A nanobody against a KTSC domain-containing protein

We start with a nanobody that sits against strands and loops of its target, a KTSC domain-containing protein from Morganellaceae, using all three CDR loops and part of its framework. Every structure and binding effect here comes from a computer model, and none is measured.

The target: MFKHHVNSPNIYTIGYDNETKVLEINFISNRTIKYINVPLINYQRLTVAKDKEHYIEKYINNKYLKIKDC

The starting design: EVQLVESGGGLVQAGGSLRLFCAASGFTVSDYYISWLRQAPGKRREWVALILTDGRTFYADSVKDRFTISRDNAKNTVSLQMNSLKPEDTAIYFCARLDPNVLAVDPEDYDYWGQGTQVTVSS

Backbone model:
Amino acid sequence: MFKHHVNSPNIYTIGYDNETKVLEINFISNRTIKYINVPLINYQRLTVAKDKEHYIEKYINNKYLKIKDC
Amino acid sequence: EVQLVESGGGLVQAGGSLRLFCAASGFTVSDYYISWLRQAPGKRREWVALILTDGRTFYADSVKDRFTISRDNAKNTVSLQMNSLKPEDTAIYFCARLDPNVLAVDPEDYDYWGQGTQVTVSS
Repeated sequence: MFKHHVNSPNIYTIGYDNETKVLEINFISNRTIKYINVPLINYQRLTVAKDKEHYIEKYINNKYLKIKDC
Repeated sequence: EVQLVESGGGLVQAGGSLRLFCAASGFTVSDYYISWLRQAPGKRREWVALILTDGRTFYADSVKDRFTISRDNAKNTVSLQMNSLKPEDTAIYFCARLDPNVLAVDPEDYDYWGQGTQVTVSS
């Protein structure tokens, strides 16, 4: 999984694996959340969203299974 | 009645291997998400591995590439192969069932737990 830095108040990196449909969010607080079965289109929309934290809350956080911190 | 029973725990030297088993009764194991969790002395219970209904698997970073969760539908069991064991893997290991309709893998969301099996890794 390739991770890239984003310009966001609380997010450090975002990664996505299109084969497994796993979205990984690494927060500046060192928290990590993995979201399962995230379609590619939702990842693409996340990457271009102006407010990525709002996008996650509205379209990701309560729609896909999440696994907190490993 | 729904039950989960763990087995296969024991004492093993660092670098060794163990295979844990979770025998399910009262439900079909492939209809639910099944996790392994562990609790070390004086620590909170932590998630270790998850297998989904479609067979995909996920692991905590601390055990990735060392542990493998698998399911045997004929025996209605889930297992955890643990390789390259370290003293920090010492814990009581639990299997737990999660309804596939839940949206989080949190301890409060598991509806049934096994009683646990002790794994002790000596240096």

Numbering runs sequentially along each chain, with no antibody scheme. The binder's F58 rests on target V22, I36 and I67, while its L103 and V105 make backbone hydrogen bonds with target K66. Its D61 and D106 form salt bridges with target K34 and K68, respectively.

Our first round is R56→N in CDR2, where the arginine hydrogen-bonds to target N37. So, the variant versus the start: it is predicted to bind more weakly. The model cannot place it reliably, so we can only guess that a short polar side chain serves poorly here.

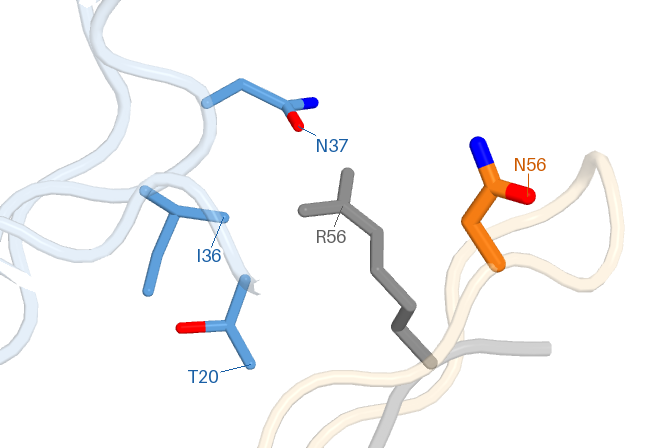
R56→N near target T20, I36 and N37, with the old side chain gray, the new one orange and target residues blue. Dashes in these pictures mark polar contacts in a single prediction; the description keeps to bonds found in a majority of the models.

Next, F58→W enlarges the CDR2 ring lying on target V22, I36 and I67. This edit decreases predicted affinity. No dependable pose emerges, and tryptophan may simply be too bulky for that patch.

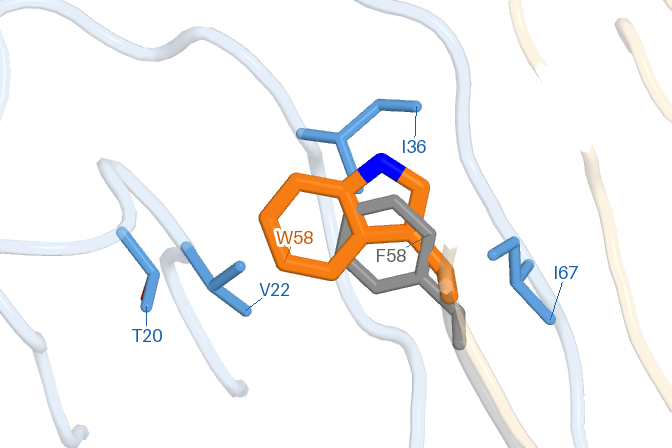
F58→W with target T20, V22, I36 and I67.

Now take V102→A in CDR3, where the valine only grazes target L65. With this edit included, the binder is expected to outbind the start by a wide margin, making it the best design so far. Alanine also just grazes L65, so the effect seems indirect. Binder D61 trades its salt bridge with target K34 for a backbone bond with target D69, and binder K64 hydrogen-bonds to the backbone of target C70. Perhaps the smaller residue lets the nanobody settle differently.

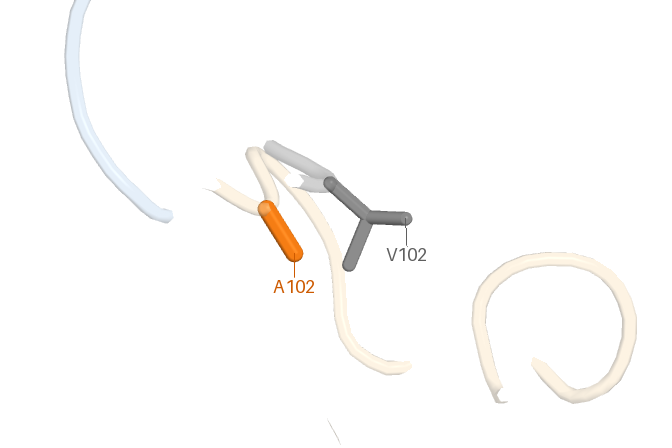
V102→A, with no target residue close enough to draw.

On that background come R56→Q and F58→Y. The arginine now bonds to both target N37 and the backbone of target T20, and the phenylalanine covers its same patch. What the pair produces is much weaker predicted binding. Glutamine keeps only N37, while tyrosine bonds to T20 and N37 but leaves target I67. The new polar contacts may not repay those lost, though we cannot blame either edit alone.

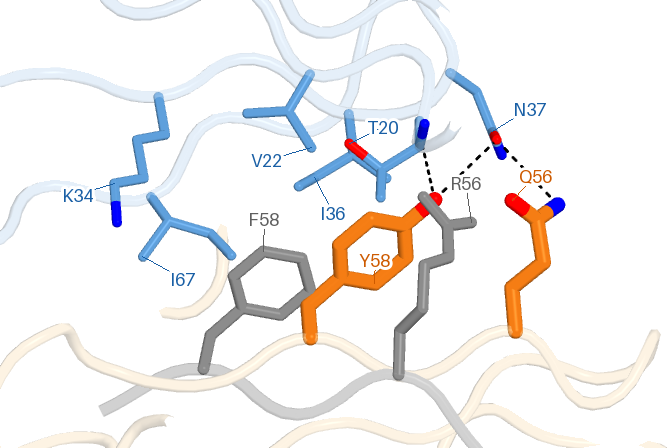
R56→Q and F58→Y with target T20, V22, K34, I36, N37 and I67.

V105→D replaces a CDR3 valine that leans on target I67. The model suggests that this leaves affinity lower than before. Aspartate still meets I67, and holding a charge against a hydrophobic side chain is probably costly.

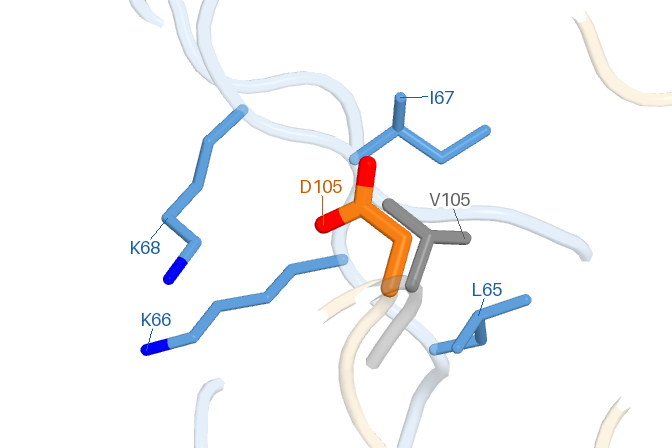
V105→D with target L65, K66, I67 and K68.

L50→I reshapes a CDR2 residue that brushes target L65 and I67. It leaves the binder's predicted hold about as it was, and we keep leucine. Isoleucine skims only I67, so this mild swap probably has little contact to disturb.

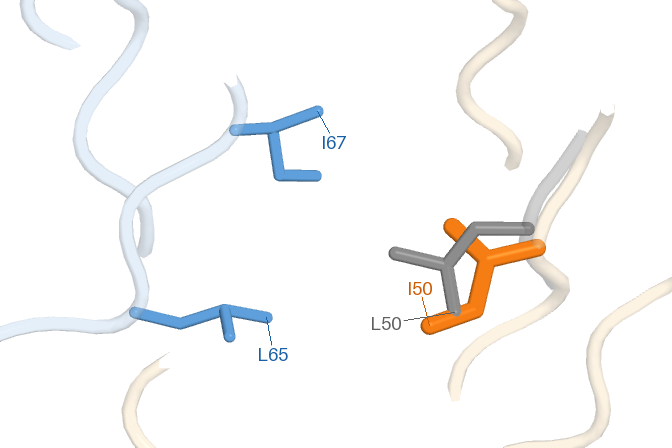
L50→I with target L65 and I67.

F58→D puts an acid in place of the ring covering target V22, I36 and I67. Against the best design so far, this variant is predicted to bind far more weakly. Its placement is uncertain, but a small charged group would be a poor partner for three hydrophobic side chains.

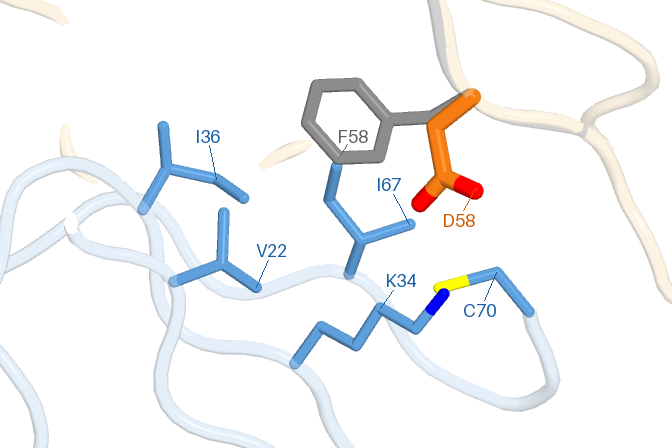
F58→D laid onto the earlier pose, with target V22, K34, I36, I67 and C70.

R56→G removes the side chain that bonds to target T20 and N37. The edit sharply decreases computed affinity. Glycine makes no lasting contact, and the binder's bonds to target D69 and C70 also go, suggesting that position 56 helps steady the wider interface.

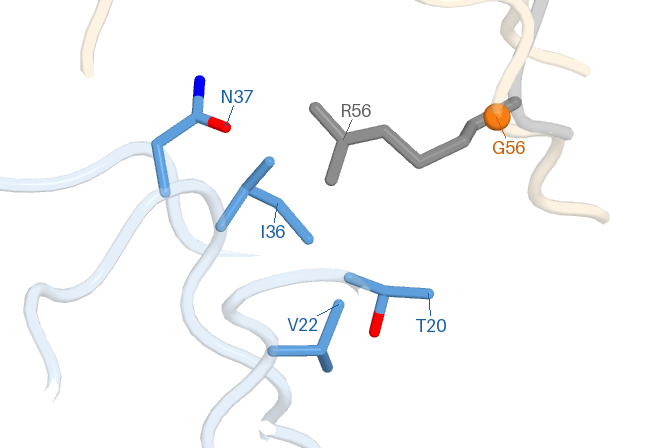
R56→G with target T20, V22, I36 and N37.

R56→K offers those same target partners a different positive side chain. With lysine included, the binder is expected to fall far short of the best design so far. Lysine reaches N37 but misses T20, and the bonds to target D69 and C70 disappear again. Charge alone is apparently not enough.

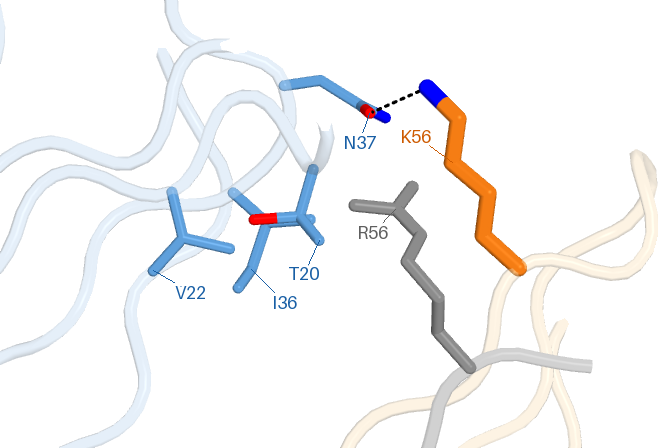
R56→K with target T20, V22, I36 and N37.

A104→S adds a hydroxyl to a CDR3 residue in faint contact with target L65 and K66. What it produces is tighter predicted binding, and we carry it forward. Serine's own contacts stay faint, but binder Y33 gains a hydrogen bond to target N37 and binder L98 settles on target L65. A small adjustment of the loop could be responsible.

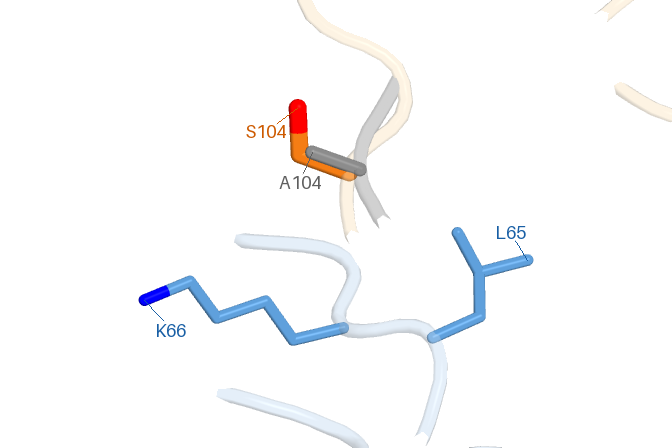
A104→S with target L65 and K66.

The next round pairs Y59→H in CDR2 with L98→W in CDR3. The tyrosine hardly reaches target C70, and the leucine lies on target L65. The model suggests that these edits leave affinity far lower. Histidine has no steady partner, while tryptophan spreads over target K63, Y64 and L65. The pose shifts, and binder F58 loses target I36 and I67. The larger ring may push the binder aside, although the two edits are not separated.

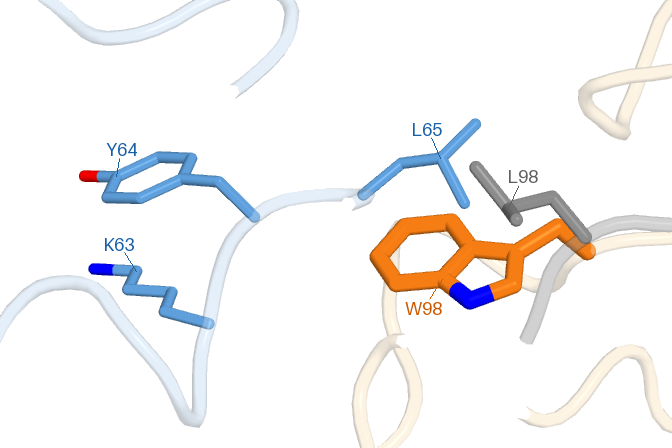
L98→W with target K63, Y64 and L65, the old binder laid onto the new pose.

Now F58→Y comes with Y110→F. The binder's F58 sits on target V22, I36 and I67, and its Y110, in CDR3, has no regular contact. The pair leaves the modelled hold much looser. F110 stays unengaged, and Y58 again bonds to target T20 while giving up I67. That repetition casts suspicion on the added hydroxyl, though F58→Y is never tested alone.

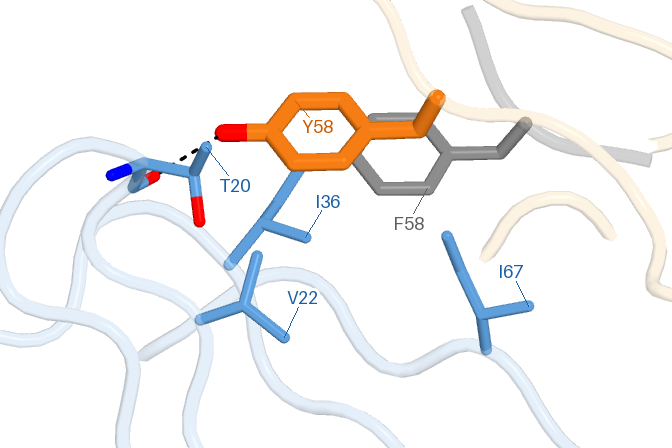
F58→Y with target T20, V22, I36 and I67.

Then we have R56→L with N101→E. The arginine bonds to target T20 and N37, while the CDR3 asparagine makes no persistent contact. So, this variant versus the best design so far: it is predicted to bind more tightly, and both edits stay. Leucine rests against T20, and glutamate finds no steady partner. Nonpolar contact with T20 may substitute for arginine's hydrogen bonds, but either edit could account for the gain.

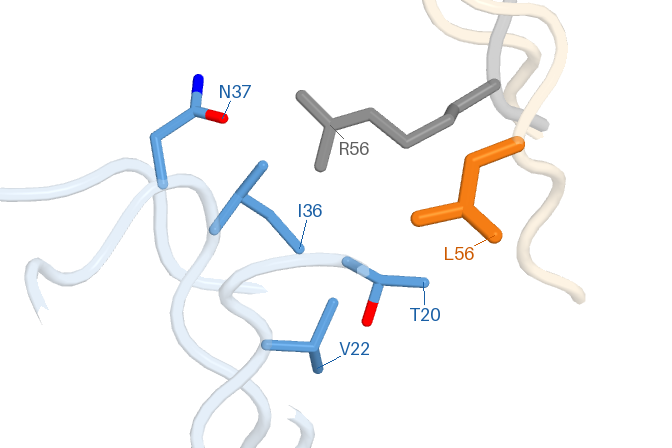
R56→L with target T20, V22, I36 and N37.

V105→W puts a large ring where valine meets target I67. The edit greatly decreases predicted affinity. The model settles on no trustworthy arrangement, so crowding is a plausible but unconfirmed explanation.

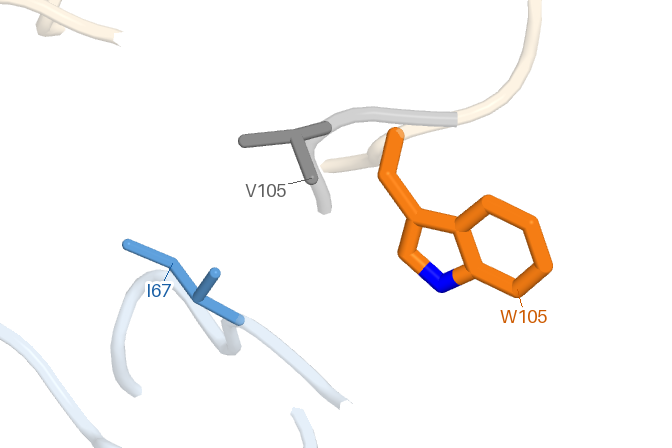
V105→W laid onto the earlier pose, with target I67.

V105→A instead trims that valine beside target I67. With alanine included, the binder is expected to underperform the best design so far. Alanine makes a backbone bond with target K66 but loses I67, and binder L56 comes away from target T20. A methyl group seems too small to fill this spot.

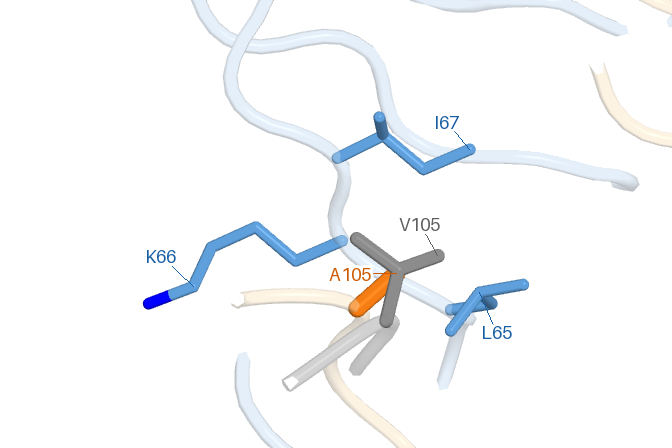
V105→A with target L65, K66 and I67.

Consider Y33→E with L103→P. The CDR1 tyrosine bonds to target N37 and lies on target L65, while the CDR3 leucine contacts target N62 and Y64 and pairs its backbone with target K66. These edits leave the predicted hold far looser. Glutamate has no stable contact, and proline keeps only the backbone bond. Losing both side chains' contacts probably explains it, in unknown proportions.

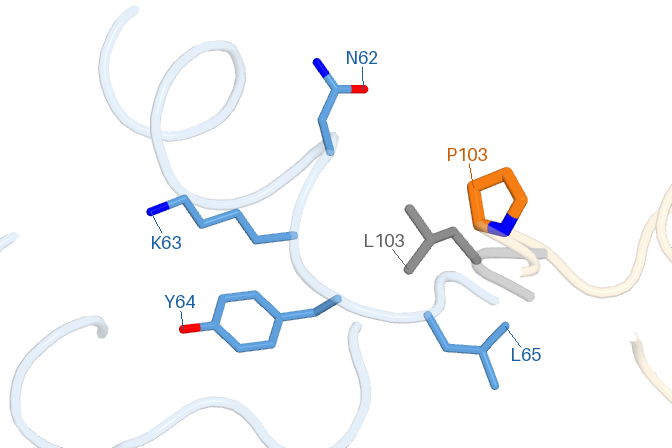
L103→P with target N62, K63, Y64 and L65.

The best design overall carries R56→L, N101→E, V102→A and A104→S. It is predicted to bind far better than the start, and its interface is modelled with confidence.

Its sequence: EVQLVESGGGLVQAGGSLRLFCAASGFTVSDYYISWLRQAPGKRREWVALILTDGLTFYADSVKDRFTISRDNAKNTVSLQMNSLKPEDTAIYFCARLDPEALSVDPEDYDYWGQGTQVTVSS

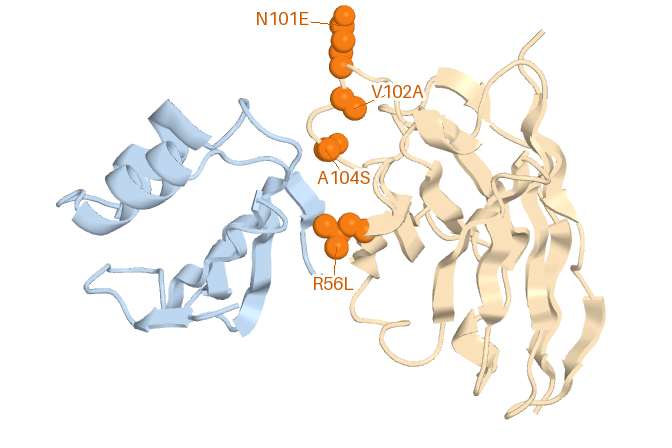
The final complex, with the target pale blue, the binder pale orange and side chains that differ from the start as orange spheres.

What does this target want? The predictions favor well-fitted hydrophobic contact around target I67, supplied by the binder's W47, F58 and V105. Phenylalanine at 58 and valine at 105 fare better than the larger, smaller or charged replacements tried. Around that core, binder Y33 and L98 cover target L65, binder L103 pairs its backbone with target K66, and framework D61 and K64 hold the target's D69 and C70.

The predictions also favor small residues in CDR3, alanine at 102 and serine at 104, and a side chain at 56 that reaches target T20, either arginine or, alongside E101, leucine. They argue against acids or tryptophan at 58 and 105, against glycine, asparagine or lysine at 56, and against new contacts that come at the expense of target I67.